Side-chain changes in a minibinder against a Pseudoxanthomonas thioesterase

A site built mostly from β-strands, with small and nonpolar side chains lying among charged ones, asks a binder to cover the former without stranding the latter. Such a site was examined on a thioesterase family protein from an unclassified Pseudoxanthomonas, using a helical minibinder of 93 residues. All structures and binding effects below were computed, and none is an experimental finding.

Target sequence: MSSALSKLAVGLTHEAAMTVETRHLVPSVGSGWPGFADMPPVFATAMLVGFIEQTCIELLRPYYLPGQHSVGTEIAMSHDAPTAAGRQVKAKVELIAVEARMLTFAVEASDDAGVIGGGLHRRALIDVAKFMSRLETRYTR

Starting binder: HRRRRRFSPAFRRRVLRKAVRYYFEYKRYVRANPGSFSRAERRAIKREARRLLAALLRASRRGDDEAFEAAARRFQRAFQSGGLPVDLDLERR

Modelled complex:
């Protein structure tokens, strides 16, 4: 059985697109967070981050061994331009470093007017069962 | 005070973000100019640019300011040698 780590090569890329819908706008993100409710209705940074994570997950999915997944550990990007509802956003992600189970991606997002953001994202490969077991232990003495 | 001027976390993040932006700009430039580069040249250029970006990240994570500055200047020189006006603004901290 081959290891996911032995098949993950620096230089792997993925691109994805989404259409900005009402549920992706800043006011819609803040259910339970009243500070968002009266903000301008533009593509939310939180949803851009989620889209970047999803794009990296799509890149990684063929490489997960049974019981594996990845969890986000760092996001270091800027969101430099707003995008209106109905517009398309593209994400480009590239695996630039593999250090044990730690994966680093270079990421960029754009809409029809140009680049809207980018930076670095890091994810850890995990065994889901072991990860959940450690989480449970976190709450016991 | 040290000759190697220490870098704040904010400075390192700014440099890294600019380097990532230039990396994607470079890839677009190479794609847009197919007559200027063979397939083998395009692969080699992208590989070197990615290697430099990874070195910059590694130095940042270790807190190695000397290695970070060296990697950043090497990144800047490599792209400037290719005729791209890359400036990571290393003198403004």
């Amino acid at each position: 059985m081959s290891s996911a780590l032995s098949k993950l090569a620096v230089g792997l890329t993925h691109e994805a697109a989404m259409t900005v819908e009402t549920r992706h706008l800043v006011p819609s993100v803040g259910s339970g967070w009243p500070g968002f409710a009266d903000m301008p209705p533009v593509f939310a940074t939180a949803m851009l981050v989620g889209f970047i994570e999803q794009t990296c997950i799509e890149l990684l999915r063929p490489y997960y061994l049974p019981g594996q997944h990845s969890v986000g550990t760092e996001i270091a990007m800027s969101h430099d331009a707003p995008t209106a509802a109905g517009r398309q956003v593209k994400a480009k992600v590239e695996l630039i470093a593999v250090e044990a189970r730690m994966l680093t991606f270079a990421v960029e997002a754009s809409d029809d007017a140009g680049v809207i953001g980018g930076g670095l994202h890091r994810r850890a490969l995990i065994d889901v069962a072991k990860f959940m077991s450690r989480l449970e232990t976190r709450y016991t003495r | 005070h040290r000759r190697r001027r220490r870098f704040s976390p904010a400075f390192r993040r700014r440099v890294l973000r600019k380097a990532v932006r230039y990396y994607f700009e470079y890839k677009r430039y190479v794609r847009a100019n197919p007559g200027s580069f063979s397939r083998a040249e395009r692969r080699a250029i992208k590989r070197e640019a990615r290697r430099l970006l990874a070195a910059l990240l590694r130095a940042s994570r270790r807190g190695d300011d000397e290695a970070f500055e060296a990697a950043a200047r090497r990144f800047q020189r490599a792209f400037q040698s290719g005729g791209l006006p890359v400036d990571l603004d290393l003198e403004r901290r």

Every change was made in the binder, and each trial was compared with its parent, the best design up to that point.

Trial 1 combined F24E and R61E. Phe24, in helix 1, lay against target Ala106, Val107 and Glu108; Arg61, in helix 2, formed a salt bridge with target Glu74 but also pressed against target Arg122. So changed, the binder was predicted to bind far less strongly. No reliable complex emerged, plausibly because each new carboxylate faced a target glutamate and an aromatic cover was lost.

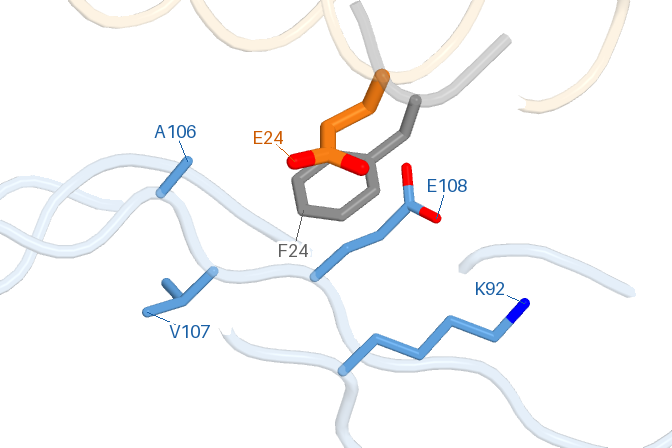
F24E beside target Lys92, Ala106, Val107 and Glu108, with the old side chain gray, the new one orange and target residues blue. Here and below, any dashes link polar atoms that lie close in one sampled model; some don't hold up in repeat predictions, and the text doesn't count them.

Trial 2 paired F24E with R17M and A54Y. Besides the Phe24 contacts, Arg17 rested on target Met77 and Ser78, and Ala54 grazed target Ile96. This binder fell far short of the parent in the predictions and could not be placed with confidence. The recurrence of F24E cast suspicion on it without isolating it.

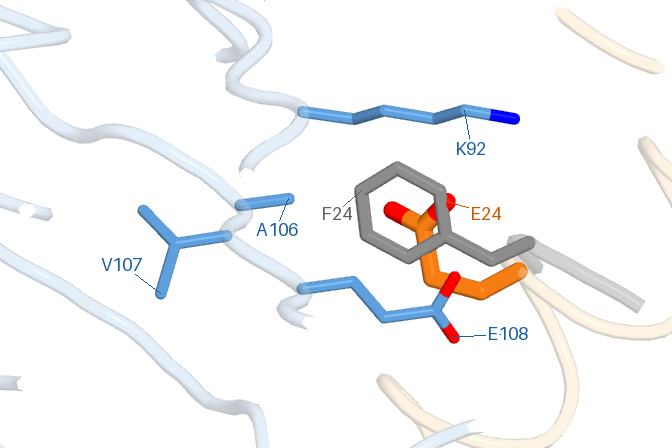
F24E near target Lys92, Ala106, Val107 and Glu108.

Trial 3 introduced R21N, R28F and R61Y, replacing arginines paired with target Asp80, Glu108 and Glu74, respectively. The modelled mutant looked like a large step backward. Its placement was uncertain; withdrawing so much positive charge from an acidic surface may have been responsible.

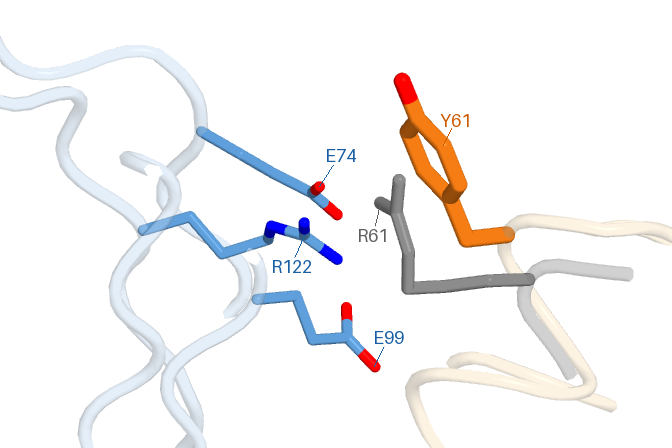
R61Y near target Glu74, Glu99 and Arg122.

Trial 4 made V20T and L57V. Val20 touched target Gly119 and Leu120, and Leu57 touched target Thr104. The computed result was an improvement, and this design became the parent. Thr20 lay on target Ala106 and Gly119, while Val57 now met target Leu120. Compact, β-branched side chains may have seated the helices better, although neither change could be credited alone.

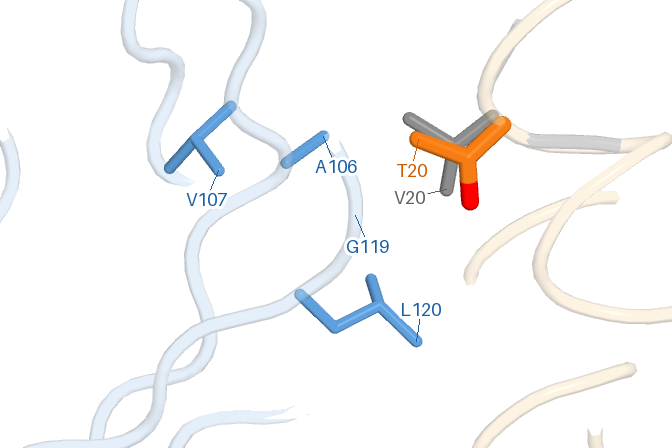
V20T among target Ala106, Val107, Gly119 and Leu120.

Trial 5 comprised H1S, R21A and Y23F. His1 and, in this parent, Arg21 had no lasting target contact, whereas Tyr23 leaned on and hydrogen-bonded to target Glu94. The binder was predicted to attach more firmly, and all three changes were carried forward. Phe23 covered target Glu94 and Ala106, Ala21 brushed target Glu108, and Ser1 stayed free. Binder Arg17 also settled onto target Gly118 and hydrogen-bonded to its backbone. Better ring packing or extra room for Arg17 could have accounted for the gain.

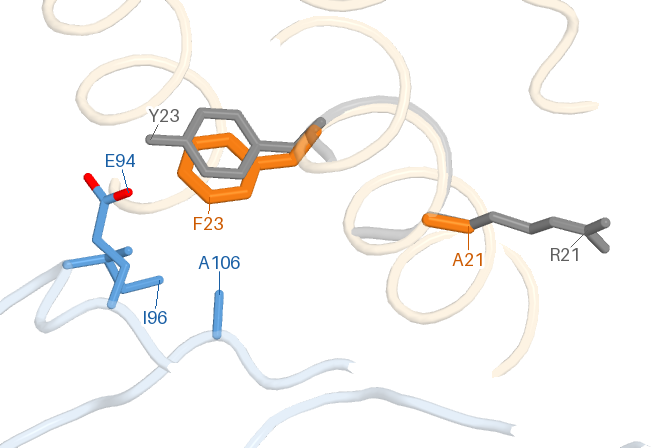
Y23F and R21A, with target Glu94, Ile96 and Ala106.

Trial 6 made F7Y in a loop and F75L and S81K in helix 3, none at a position in steady contact with the target. The modelled interface became neither stronger nor weaker, and the parent was kept. The new side chains also stayed clear, which probably explained the indifference, although binder Arg50 gained packing against target Glu94.

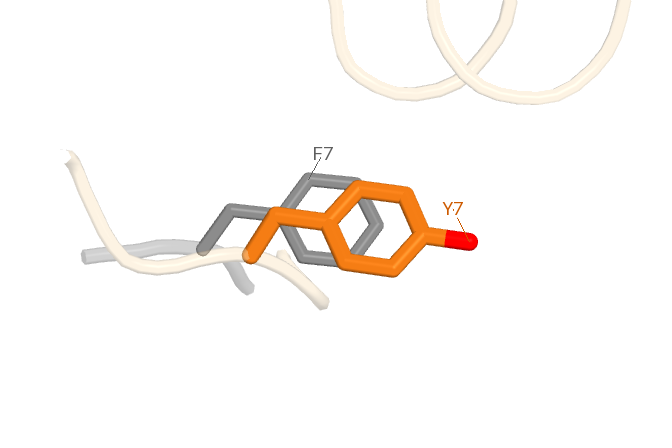
F7Y, with no target residue close enough to draw.

Trial 7 combined R17K and A21L. Arg17 engaged target Ser78, Asp80 and Gly118, while Ala21 only skimmed target Glu108. With these changes the binder was expected to bind less strongly. Lys17 kept the Ser78 hydrogen bond and Asp80 salt bridge but lost Gly118, and Leu21 made only glancing contact with target Glu108 and Val115. A single ammonium group may have been unable to span the partners of a broad guanidinium, though the leucine could have contributed.

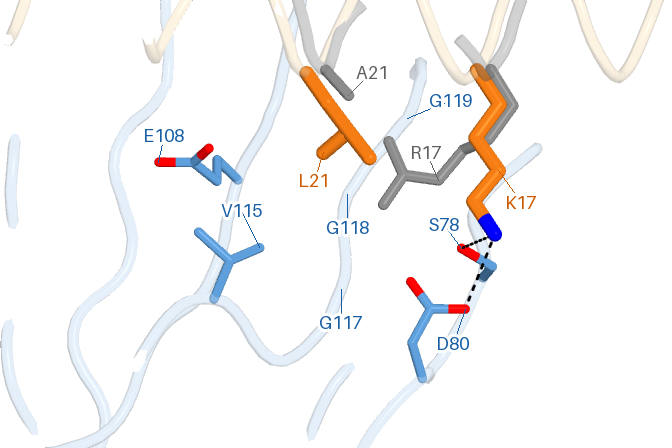
R17K and A21L near target Ser78, Asp80, Glu108, Val115 and Gly118.

Trial 8 joined F7Y with E25A; neither original residue touched the target persistently. The variant performed like the parent in the predictions and was not adopted. Tyr7 and Ala25 made no steady contacts either. Binder Arg31 no longer sat close to target Lys92, but relieving that like-charge approach brought no evident benefit.

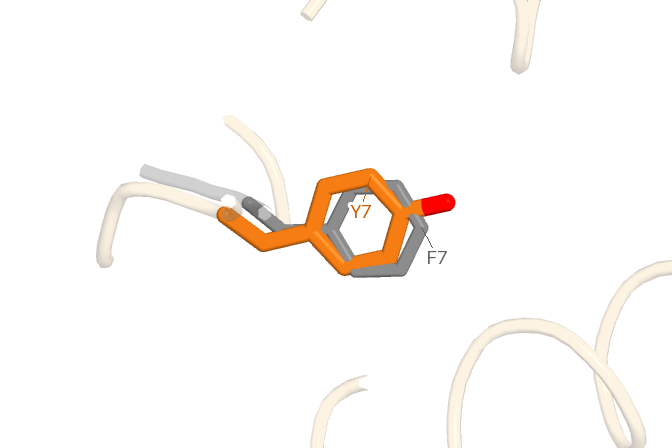
F7Y, shown without target residues because none lay near enough.

Trial 9 introduced F24R, K27Y and V57M. Phe24 spanned target Lys92, Ala106, Val107 and Glu108, Lys27 paired with target Glu94, and Val57 touched target Leu120. In the model this looked like a severe setback, with no dependable binding arrangement. A positive charge at position 24 had fared no better than a negative one, consistent with a need for the ring, but the lost salt bridge and longer residue 57 were alternative causes.

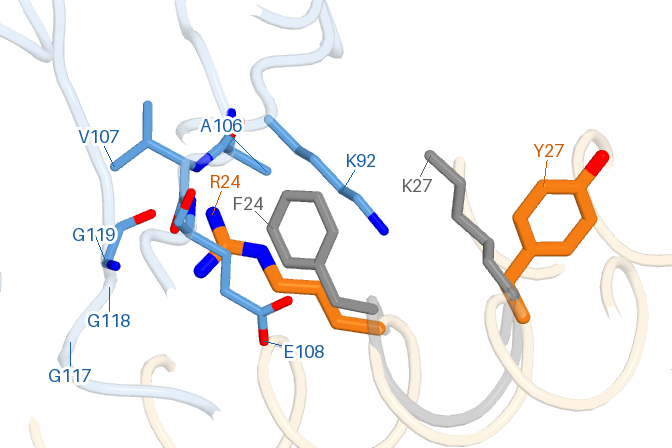
F24R and K27Y laid onto the earlier design's pose, near target Lys92, Ala106, Val107 and Glu108.

Trial 10 comprised L16D, R50T and R61D. Leu16 rested on target Leu120; Arg50 lay across target Val10, Gly11 and Ile96 and paired with target Glu94; Arg61 sat between target Glu74 and Arg122. The predicted outcome was a regression. Asp16 remained against Leu120, Thr50 hydrogen-bonded to Glu94 and touched Ile96, and Asp61 paired with Arg122. Binder Arg17 lost its polar contacts and met target Met77. Charge against a leucine, reduced coverage by residue 50 and the displaced arginine probably outweighed the new ion pair.

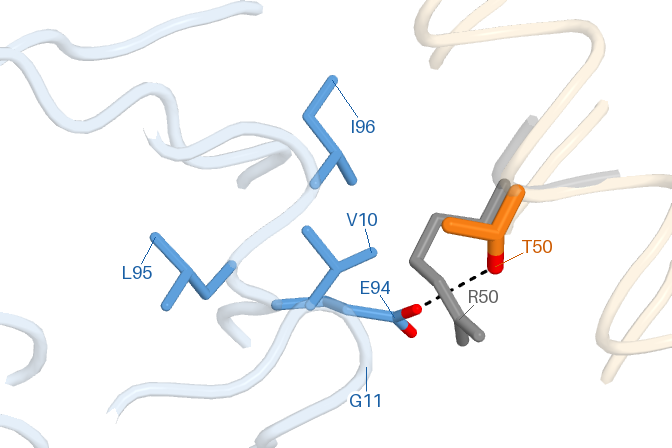
R50T beside target Val10, Gly11, Glu94, Leu95 and Ile96.

Trial 11 made R17H and A54V, altering the arginine that linked target Ser78, Asp80 and Gly118 and the alanine at the edge of target Ile96. This binder was predicted to attach less firmly. Val54 packed against target Ile96 and Ala97, but His17 retained only the Ser78 hydrogen bond. Being shorter and largely neutral, histidine was probably a poor partner for Asp80.

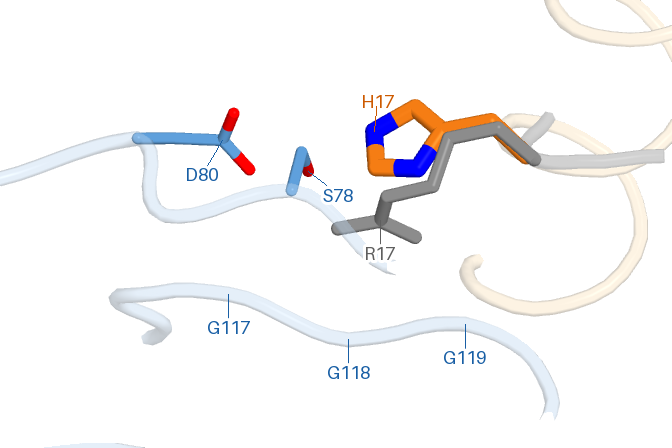
R17H near target Ser78, Asp80, Gly117, Gly118 and Gly119.

Trial 12 combined A54V with R61D. Ala54 lightly touched target Ile96, and Arg61 had an attractive neighbor in target Glu74 and a repulsive one in target Arg122. The computed interface was about as strong as before, and the parent stood. Val54 packed on Ile96, while binder Leu16 left target Leu120. Asp61 paired with Arg122 but approached target Glu99, apparently exchanging one mixed electrostatic setting for another. Tolerance of Val54 here pointed toward R17H as the liability in trial 11.

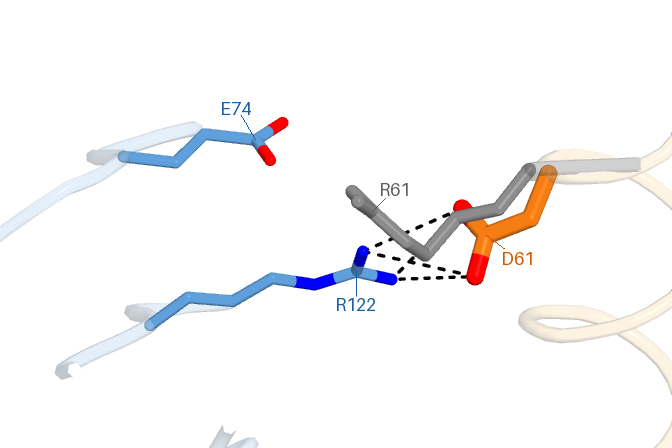
R61D with target Glu74 and Arg122.

Trial 13 introduced L16K and F23R, where Leu16 contacted target Leu120 and Phe23 covered target Glu94 and Ala106. Binding was predicted to be far weaker, and no credible complex was obtained. Both changes put charge against nonpolar surface, a cost that the nearby Glu94 apparently could not repay.

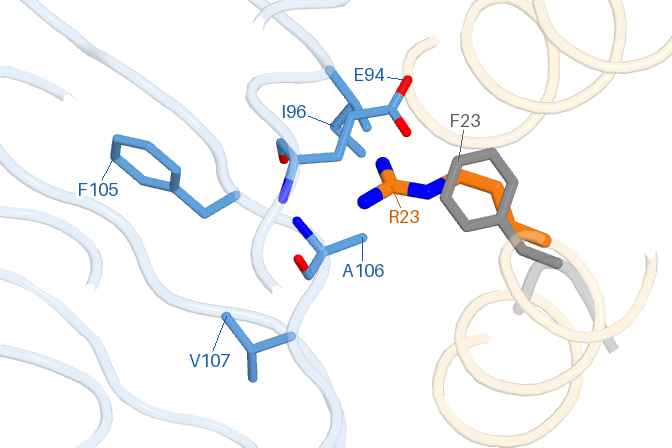
F23R laid onto the earlier design's pose, near target Glu94, Ile96, Phe105, Ala106 and Val107.

Trial 14 made R3S and R93A, in the terminal loops, where neither arginine held the target. The variant matched the parent in predicted binding and was set aside. Ser3 and Ala93 likewise found no partner, suggesting that charge away from the interface mattered little.

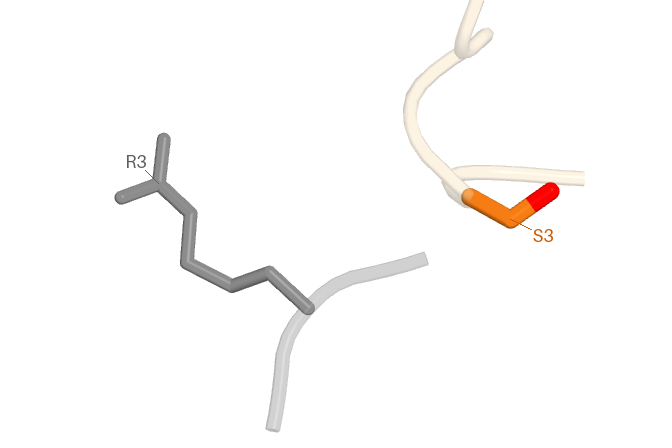
R3S, with the old binder laid onto the new pose and no target residue close enough to draw.

Trial 15 comprised R17N, A21S and F24P. Arg17 bonded to target Ser78, Asp80 and Gly118, Ala21 grazed target Glu108, and Phe24 covered target Lys92 and Ala106 through Glu108. The modelled mutant appeared much poorer and lacked a trustworthy placement. Asparagine could not supply the salt bridge, and proline both removed the ring and probably distorted helix 1.

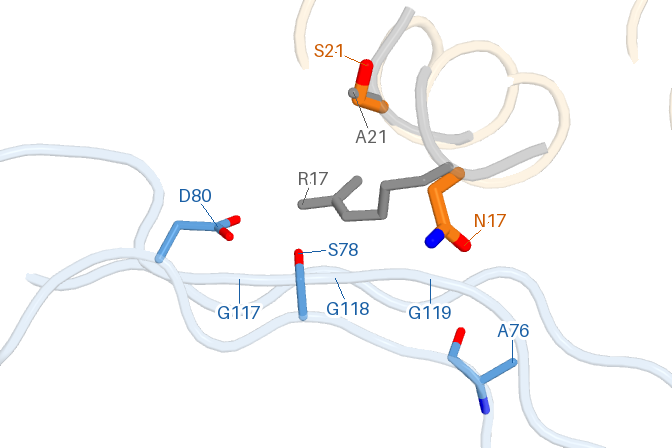
R17N and A21S laid onto the earlier design's pose, near target Ser78, Asp80 and Gly118.

Trial 16 combined A21R and R61D. Ala21 lay at the fringe of target Glu108, and Arg61 against target Glu74 and Arg122. The prediction showed essentially no change, so the parent remained. Asp61 again paired with Arg122 close to target Glu99. Arg21 formed a salt bridge with target Asp80, while binder Arg17 lost that bridge and its hydrogen bonds to target Ser78 and Gly118. The two arginines seemed to compete, with one largely compensating for the other.

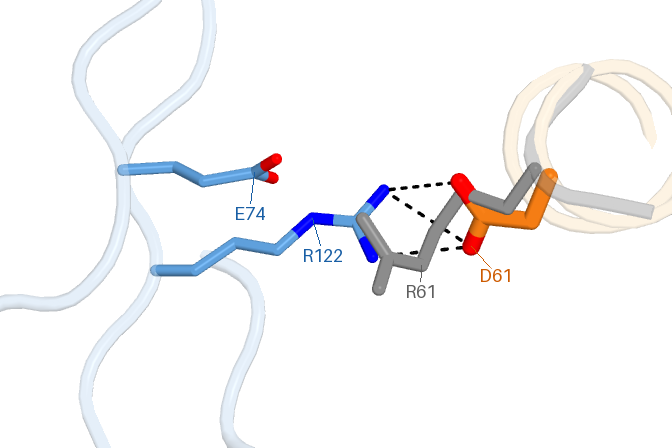
R61D beside target Glu74 and Arg122.

Trial 17 made R28Y and R50Q. Arg28 paired with target Glu108 near target Lys92, and Arg50 paired with target Glu94 while covering target Val10, Gly11 and Ile96. The binder was predicted to attach far less firmly. Tyr28 made no steady contact; Gln50 touched Val10 and hydrogen-bonded to Glu94, and binder Phe23 gained contact with Ile96. These neutral contacts probably could not replace the lost ion pairs.

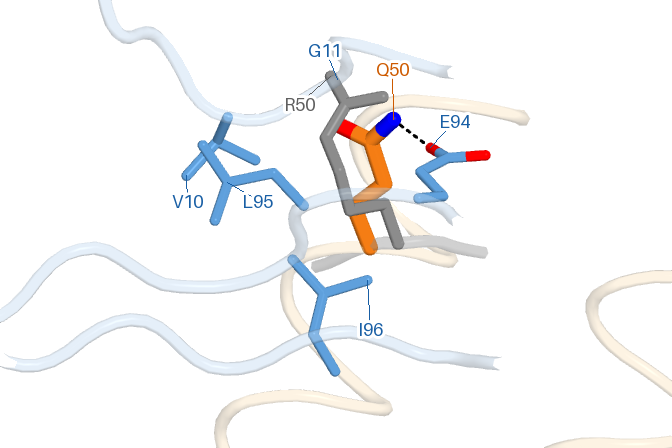
R50Q among target Val10, Gly11, Glu94, Leu95 and Ile96.

The best design was that of trial 5, carrying H1S, V20T, R21A, Y23F and L57V. It was predicted to bind far better than the starting binder, with a confidently modelled interface.

Final binder: SRRRRRFSPAFRRRVLRKATAYFFEYKRYVRANPGSFSRAERRAIKREARRLLAALVRASRRGDDEAFEAAARRFQRAFQSGGLPVDLDLERR

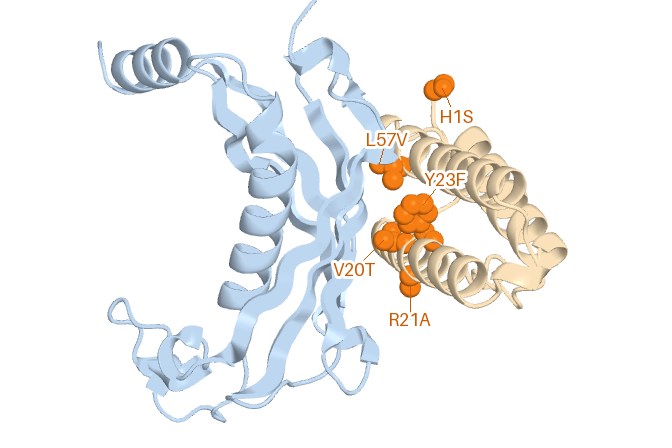
The final complex, with the target pale blue, the binder pale orange and side chains differing from the start as orange spheres.

Overall, the predictions favored a nonpolar center bordered by long cationic side chains, although combined changes left individual assignments tentative. In the binder, this meant phenylalanines at 23 and 24 over the surface around target Ala106, compact residues at 20 and 57 against target Gly119 and Leu120, and leucines at 16 and 53 on target Leu120 and Ile96. At the border they favored Arg17 for target Ser78, Asp80 and Gly118, with a small residue at 21, together with Lys27 and Arg50 for target Glu94 and Arg28 for target Glu108. Position 61 appeared to accept arginine or aspartate, and the noncontacting positions tested offered little. The predictions argued against charge at 16, 23 or 24, proline within helix 1, and removing the cations facing target Asp80, Glu94 and Glu108 without a replacement.